Biochemist: This site asks a binder to satisfy the backbone hydrogen bonds of an exposed strand while fitting a patchwork of greasy and polar side chains beside it. The target is a putative tail fiber protein from Bifidobacterium.

Its sequence is: MGNGVLAENIGRQDILLLRGATNRIGARWQRQSKLNGPFESVDLSDWQCSYQMLSLDGQFWYERGCDAHGVDGLAAVYVPPDAFTGAAWQARRMGAWKIIASRAGVTEILGWGYWTLED

The starting minibinder, 69 residues long, is: RRRERRTLPERAEYGPDGDVVLVEVERVEYEGDDDVVVVSRRFSLRRDPDGPGYILYELFQEIERPVPR

Backbone model:
């Protein structure tokens, strides 16, 4: 076990998704403008923000644009209760997720992790 | 009134080169008459490679489900 275990976990949250529930997932991005100064929100108004769910080998299974992204540094999505009711979702029980922000050829991962889908 | 339940925070570790990785996990359940709202949050810090300080990541999930009958 190397010293990078927590580094691998930065910006990571593993999530449990419930079929039939309303799920909201979000990430807030903040930075210090000087060391030991206050954290300031990164303005996401001009960024395109999306929530993605992938298979463990990287196939896109779900993608939805974040319905909130703005001056407070928040990128968030509401995943509706019927998002996982289709036939393809009967076998999809685990995978990876991320929230990304993109603008002008720049892409940032604001959060990532693994998801598990339960009934 | 709404019942609140918190879970223990996850373990936090610090990097050997002075990077501070602070991980705090908070899980709160709000139980209402017809639904349960579960909120989970996780905070972590990374040295900002393009700035003088740190980047703070706050991740969260909210789940709203019906109370079983």
């Amino acid at each position: 076990m190397g010293n990078g275990v927590l580094a691998e976990n930065i910006g990571r949250q593993d999530i449990l998704l419930l079929r039939g529930a309303t799920n909201r997932i979000g990430a807030r991005w903040q930075r210090q403008s000087k060391l030991n100064g206050p954290f300031e929100s990164v303005d996401l108004s001009d960024w395109q923000c999306s929530y993605q769910m992938l298979s463990l080998d990287g196939q896109f299974w779900y993608e939805r644009g974040c319905d909130a992204h703005g001056v407070d540094g928040l990128a968030a999505v509401y995943v509706p209760p019927d998002a996982f009711t289709g036939a393809a979702w009967q076998a999809r029980r685990m995978g990876a997720w991320k929230i990304i922000a993109s603008r002008a050829g720049v892409t940032e991962i604001l959060g990532w992790g693994y998801w598990t889908l339960e009934d | 009134r709404r019942r609140e339940r918190r879970t223990l925070p996850e373990r936090a570790e610090y990097g050997p080169d002075g990077d501070v990785v602070l991980v705090e996990v908070e899980r709160v359940e709000y139980e209402g008459d017809d639904d349960v709202v579960v909120v989970s949050r996780r905070f972590s810090l990374r040295r900002d490679p393009d700035g003088p300080g740190y980047i703070l990541y706050e991740l969260f999930q909210e789940i709203e489900r019906p109370v079983p009958r």

How do they meet?

Structural biologist: The binder's fifth strand, from Tyr54 to Glu64, pairs with the target's backbone between Gln32 and Thr22, and its fourth strand reaches the target loop from Ile10 to Gln13. All structures here are modelled, and the effects on binding are predicted from them, not measured. Each round edits the best binder so far, called the parent.

Biochemist: What comes of the loop edit P52D?

Structural biologist: It ranks about level with the parent, which stays. The proline rests against the target's Ser33 and Lys34, whereas aspartate only grazes its Leu35. Binder Ile55 gains contact with target Arg31, which may offset the loss.

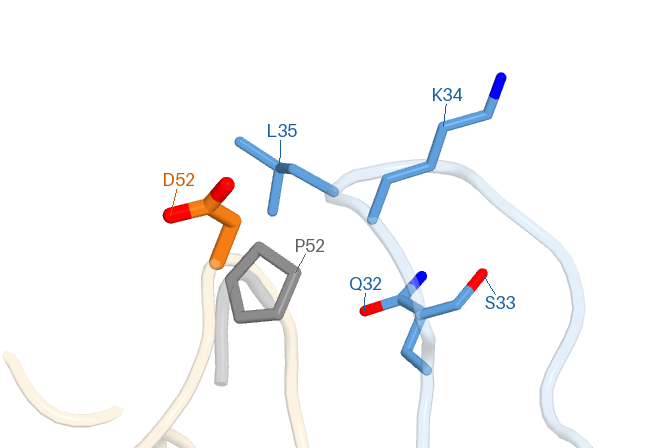
P52D is shown with the old side chain gray, the new one orange, and target residues Gln32, Ser33, Lys34 and Leu35 blue. These views use one predicted model apiece and draw its polar contacts as dashes; a bond that most other predictions lack is treated as absent in the text.

Biochemist: And L45M, Y57N and L59Y together?

Structural biologist: Predicted binding is weaker, so they are dropped. In the parent, these strand residues cover separate target patches: Leu45 meets Phe39, Tyr57 meets Ile10, Gly11 and Leu110, and Leu59 lies between the Gly11 to Gln13 stretch, Ala27 and Gly111. The variant cannot be placed reliably, so its contacts offer no explanation.

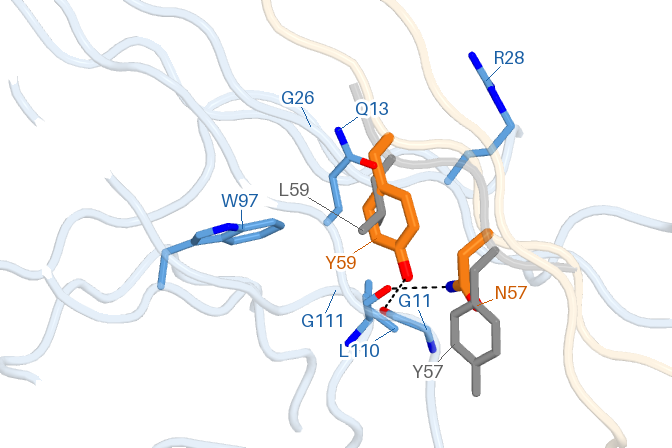
L59Y and Y57N appear with target Gly11, Gln13, Trp97, Leu110 and Gly111.

Biochemist: How does F60M fare, in the fifth strand?

Structural biologist: Predicted binding is about the same, and the parent stands. Methionine keeps the backbone pairing with target Gly26 and still touches Leu74, but gives up the target's Arg24, Ile25 and Gln13. Binder Arg65 meanwhile settles against target Leu18. The aromatic ring seems dispensable.

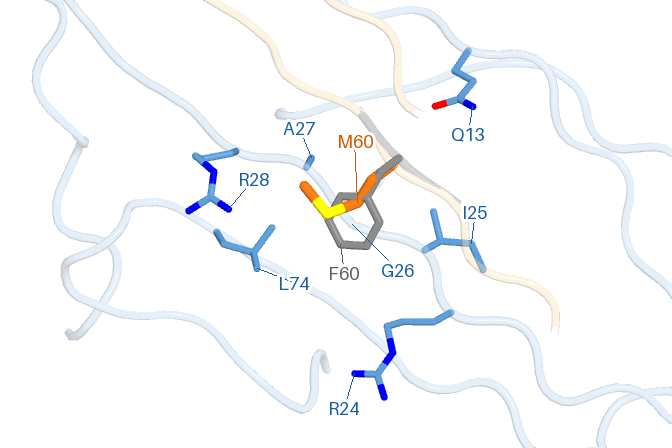
F60M is drawn beside target Arg24, Ile25, Gly26 and Leu74.

Biochemist: What about P16N, L56H and Q61L?

Structural biologist: The set scores alongside the parent and is not kept. Binder Asn16 loses the proline's contact with target Asn3, while His56 retains backbone pairing with target Gln30 and contact with Phe39. Leu61 cannot make glutamine's hydrogen bond to the target's Leu16 backbone, but it touches Ile25 as well as Ile15. Gains and losses may cancel.

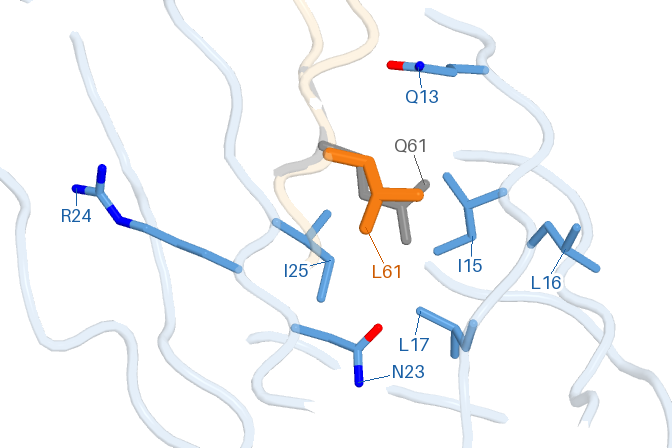
Q61L sits among target Ile15, Leu16, Asn23 and Ile25.

Biochemist: And P16G alone?

Structural biologist: The ranking hardly moves, so proline stays. Glycine leaves target Asn3 and just brushes Leu6, suggesting that this binder loop contact matters little.

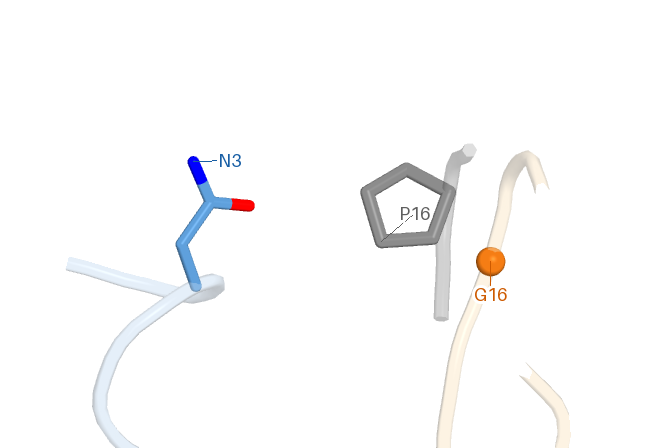
P16G is shown near target Asn3.

Biochemist: What happens with E13G, L56Y and R65D?

Structural biologist: That design ranks lower and is discarded. The parent's Glu13 lies against target Leu6, its Leu56 against Gln30 and Phe39, and its Arg65 skims Leu18 and Ala21. Glycine could loosen the binder's second strand, but with no dependable model of the new complex, no single edit can be blamed.

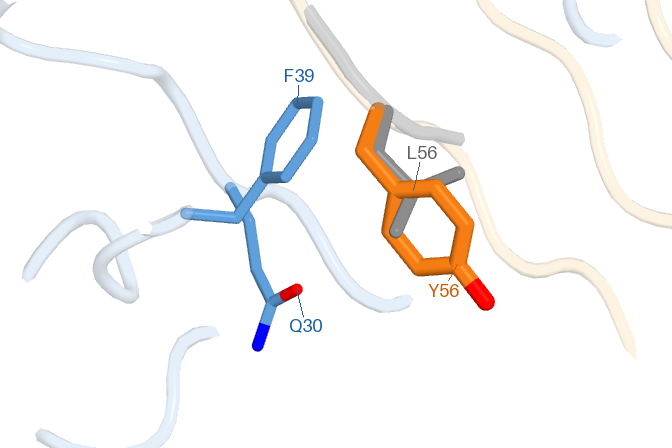
L56Y appears with target Gln30 and Phe39.

Biochemist: How about R42Q, in the fourth strand?

Structural biologist: It roughly ties with the parent, which is retained. Like arginine, glutamine hydrogen-bonds to the backbone of target Arg12 and lies against Gln13, so the positive charge appears unnecessary.

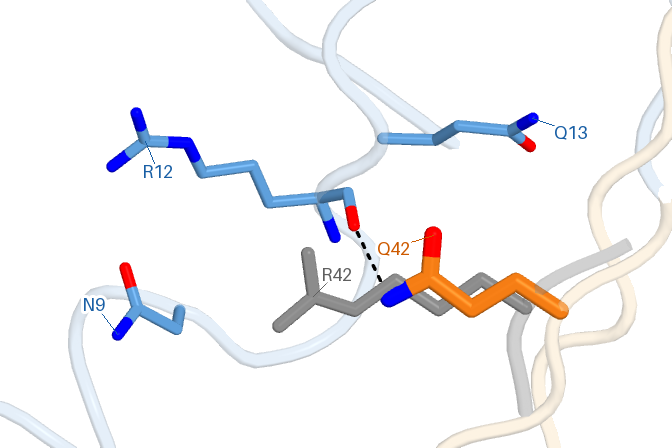
R42Q is drawn with target Asn9, Arg12 and Gln13.

Biochemist: What does the round with P52K, L59Y and E62T give?

Structural biologist: Predicted binding is far weaker, and none is kept. No trustworthy arrangement emerges to show what becomes of the binder's Pro52 and Leu59 contacts, or of Glu62's backbone pairing with target Arg24. Both sets containing L59Y lose, hinting that tyrosine is too bulky near target Ala27 and Gly111, though neither isolates it.

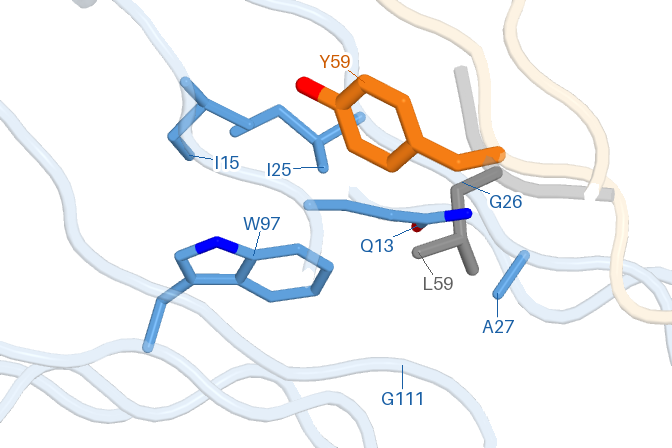
L59Y is shown among target Gln13, Ile15, Ala27, Trp97 and Gly111.

Biochemist: And Y57Q, F60M and R65Y?

Structural biologist: This design ranks higher and becomes the parent. Where Tyr57 leans on target Leu110, Gln57 hydrogen-bonds to that residue's backbone and meets target Trp29. Met60 preserves the pairing with target Gly26, and Tyr65 lies against target Leu18, which arginine scarcely reaches. Elsewhere, binder Gln61 gains a hydrogen bond to target Asn23, while Ser44 loses one to target Gly11. F60M alone is neutral, which points toward the other edits, but this round cannot separate them.

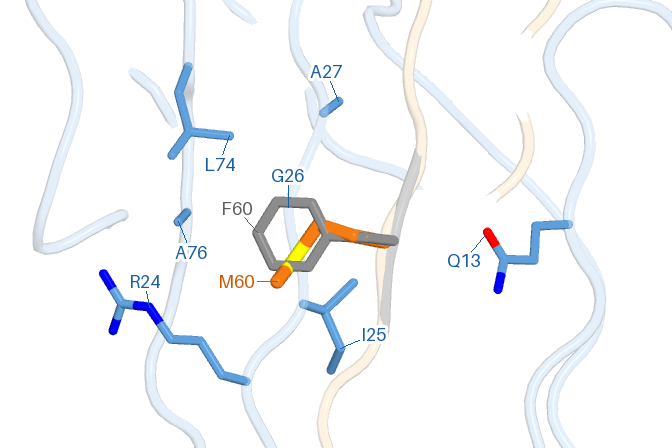
F60M appears with target Ile25, Gly26, Ala27 and Leu74.

Biochemist: What does R42T do on that parent?

Structural biologist: Predicted binding is stronger, and the edit carries forward. Arginine's bond to the backbone of target Arg12 gives way to hydrogen bonds with target Gln13, from both threonine's side chain and its backbone. The backbone of binder Ser40 now bonds to Gln13 too. Since glutamine here makes no difference on the earlier parent, the benefit probably comes from a short, strand-favoring residue with a hydroxyl, more than from removing charge.

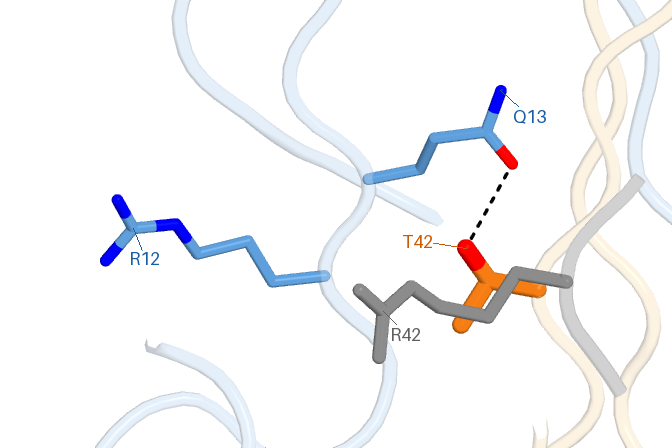
R42T is drawn beside target Arg12 and Gln13.

Biochemist: And I63S, along the fifth strand?

Structural biologist: It scores about even, so isoleucine remains. Packing against the target's Leu18, Ala21 and Asn23 is exchanged for a hydrogen bond to Asn23, apparently a fair trade.

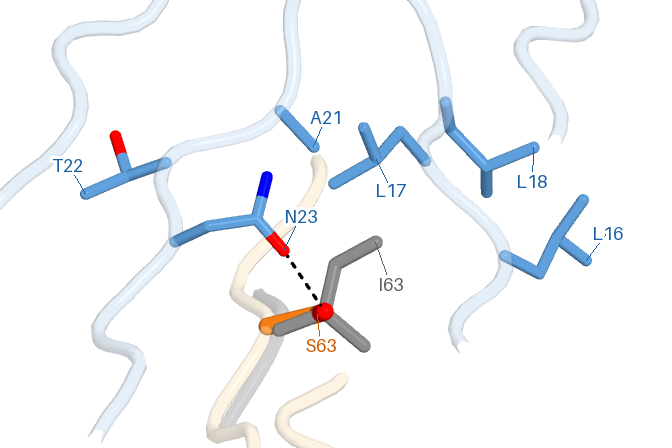
I63S is shown with target Leu18, Ala21 and Asn23.

Biochemist: How does S44I compare?

Structural biologist: It scores above the parent and is adopted. In this parent the serine hardly reaches target Gly11, whereas isoleucine sits against it, and binder Gln57 gives up its own contact there. Glycine leaves the backbone exposed, and a branched hydrocarbon plausibly covers it well while also suiting the binder's fourth strand.

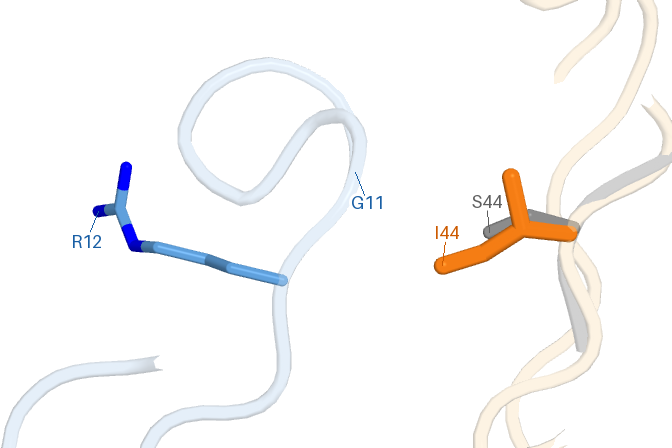
S44I appears beside target Gly11 and Arg12.

Biochemist: What about R46H, on the same strand?

Structural biologist: It ranks lower, and arginine stays. Histidine keeps the contact with target Trp29, adds Ile10 and bonds to the backbone of Asn9. However, binder Val20 leaves target Ile10, and the backbones of binder Ser40 and Thr42 lose their bonds to target Gln13. Those losses may outweigh the local gains.

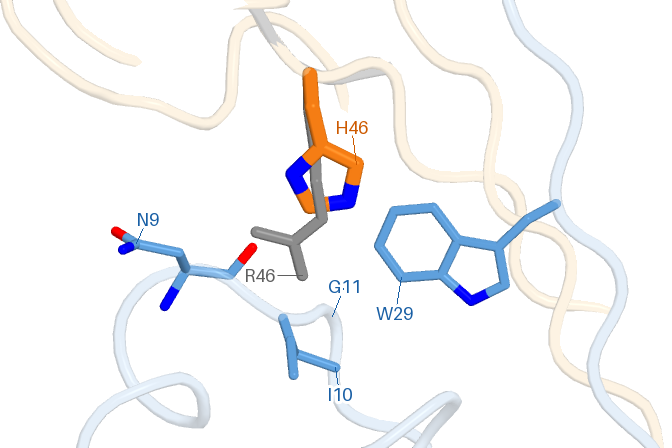
R46H is drawn with target Asn9, Ile10, Gly11 and Trp29.

Biochemist: And Y54W?

Structural biologist: The variant scores far below the parent and is rejected. Tryptophan retains tyrosine's backbone bonds to target Gln32 and its contact with Phe39, and also presses against Gln32. But the binder shifts, with its Val20, Ser40 and Leu59 losing target Ile10, Gln13 and Arg12 respectively. The larger ring may fit only by displacing the binder, at a cost that new contacts elsewhere do not repay.

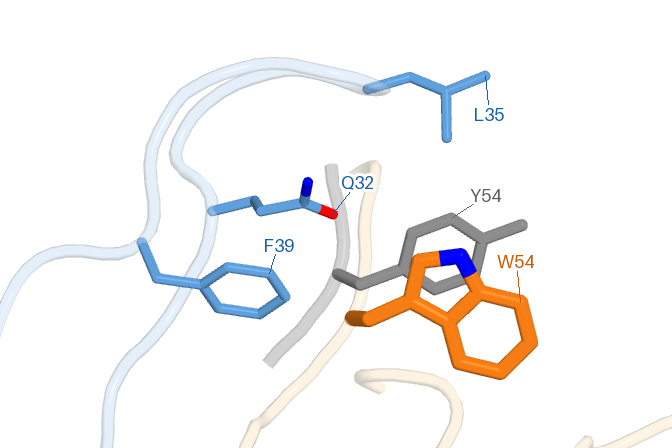
Y54W is shown near target Gln32, Leu35 and Phe39.

Biochemist: What is the effect of the loop edit D48P?

Structural biologist: Predicted binding is weaker, so the parent holds. Aspartate forms a salt bridge with target Arg31, which uncharged proline only grazes, and binder Pro52 loses target Ser33. The missing charge pair is the likely cause, though proline may also reshape the loop.

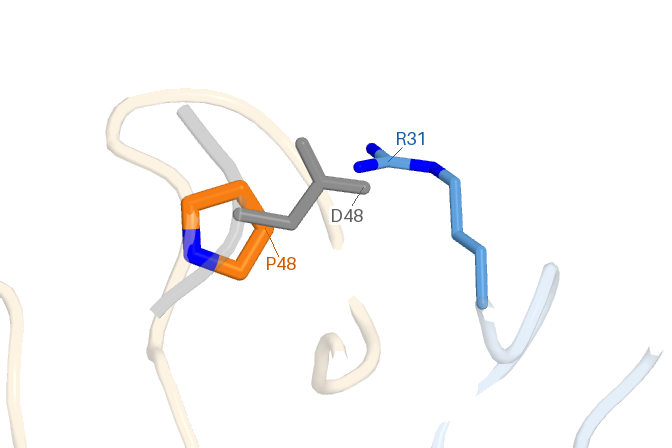
D48P appears with target Arg31.

Biochemist: How does Q61Y turn out?

Structural biologist: It ranks far lower and is dropped. Tyrosine still touches target Ile15 and bonds to the Leu16 backbone, but lacks glutamine's bond to Asn23. The binder's Ser40 and Thr42 backbones also release target Gln13. Leucine is tolerated here within an earlier set, before the Asn23 bond appears, so the ring's bulk may matter as well as the lost bond.

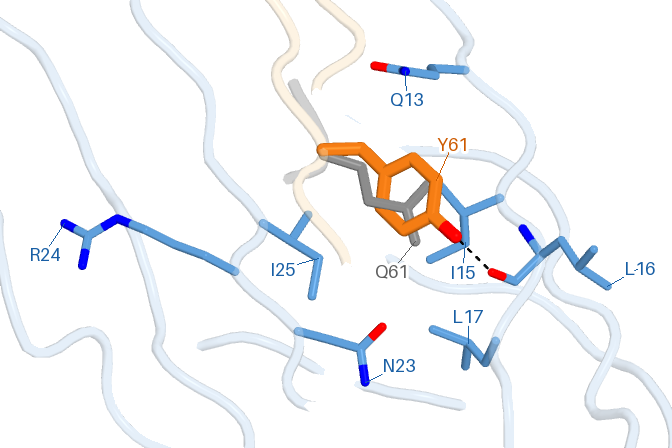
Q61Y is drawn among target Gln13, Ile15, Leu16 and Asn23.

Biochemist: And Y14E, E62S and I63Q together?

Structural biologist: Predicted binding is much weaker, and the parent stays. In the binder's second strand, Glu14 loses tyrosine's bond to the backbone of target Leu6 and its contact with Ile10. Ser62 still pairs with target Arg24, and Gln63 swaps packing for hydrogen bonds to target Leu16 and Asn23. The binder shifts, and its Gln57 loses the bond to target Leu110. Removing Tyr14 is a plausible cause, but it is not isolated.

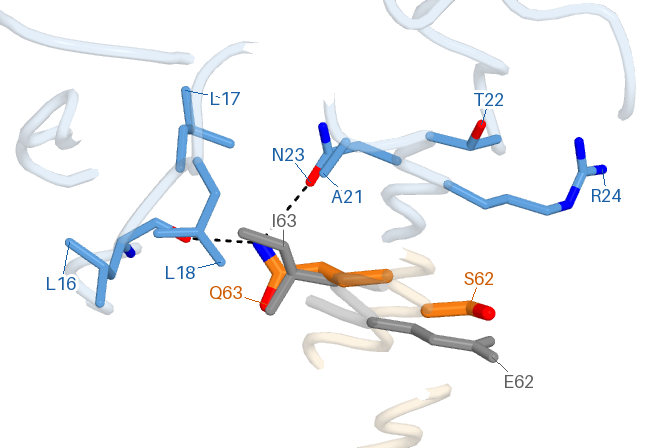
I63Q and E62S are shown with target Leu16, Leu18, Asn23 and Arg24.

Biochemist: What does Q57Y give?

Structural biologist: It scores below the parent, so glutamine is kept. Tyrosine touches the target's Trp29 and Leu110 but makes no hydrogen bond to the Leu110 backbone. This reversal isolates position 57, suggesting that glutamine contributes to the earlier combined gain by satisfying a backbone group in otherwise greasy surroundings.

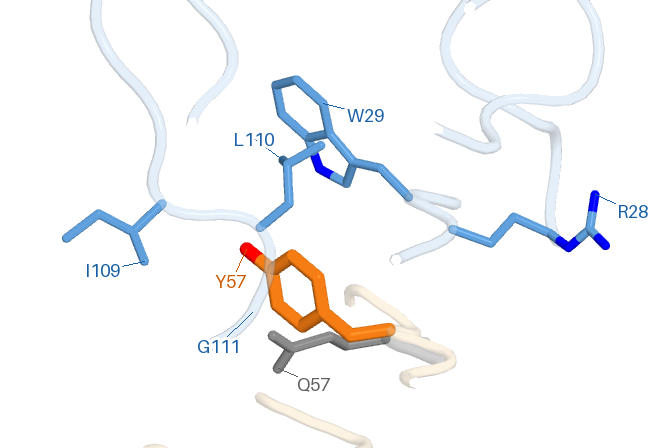
Q57Y appears beside target Trp29, Leu110 and Gly111.

Biochemist: Which design is best overall?

Structural biologist: The one carrying R42T, S44I, Y57Q, F60M and R65Y. It ranks far higher than the start, and its interface is predicted with confidence.

Its sequence is: RRRERRTLPERAEYGPDGDVVLVEVERVEYEGDDDVVVVSRTFILRRDPDGPGYILQELMQEIEYPVPR

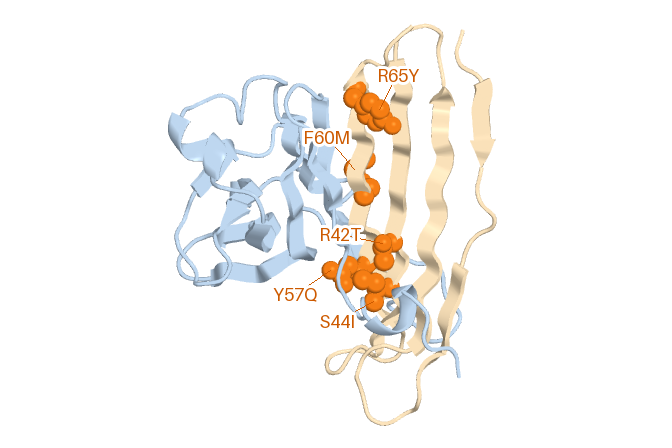
The whole final complex shows the target in pale blue and the binder in pale orange, with side chains that differ from the start as orange spheres.

Biochemist: So what does this target want from a binder?

Structural biologist: The predictions favor a long strand whose even positions, 54 through 64, pair with the target's backbone, supported by salt bridges from binder Asp48 to target Arg31 and from binder Glu58 to target Arg28. They favor modestly sized polar side chains where hydrogen-bond partners are available: threonine at 42 for target Gln13, glutamine at 57 for the target's Leu110 backbone, and glutamine at 61 for its Leu16 and Asn23. Isoleucine at 44 covers target Gly11. The best design also has Leu59 against target Ala27, Tyr14 against Ile10 and Tyr65 against Leu18, though their individual worth is less certain.

Binder positions 16, 52, 60 and 63 tolerate some change. The predictions disfavor tryptophan at 54, tyrosine at 57 or 61 and possibly 59, histidine at 46 and proline at 48. Several of those edits keep their local contacts while disturbing distant ones, particularly the hydrogen bonds to target Gln13, so each side chain is best judged by its effect on the whole interface.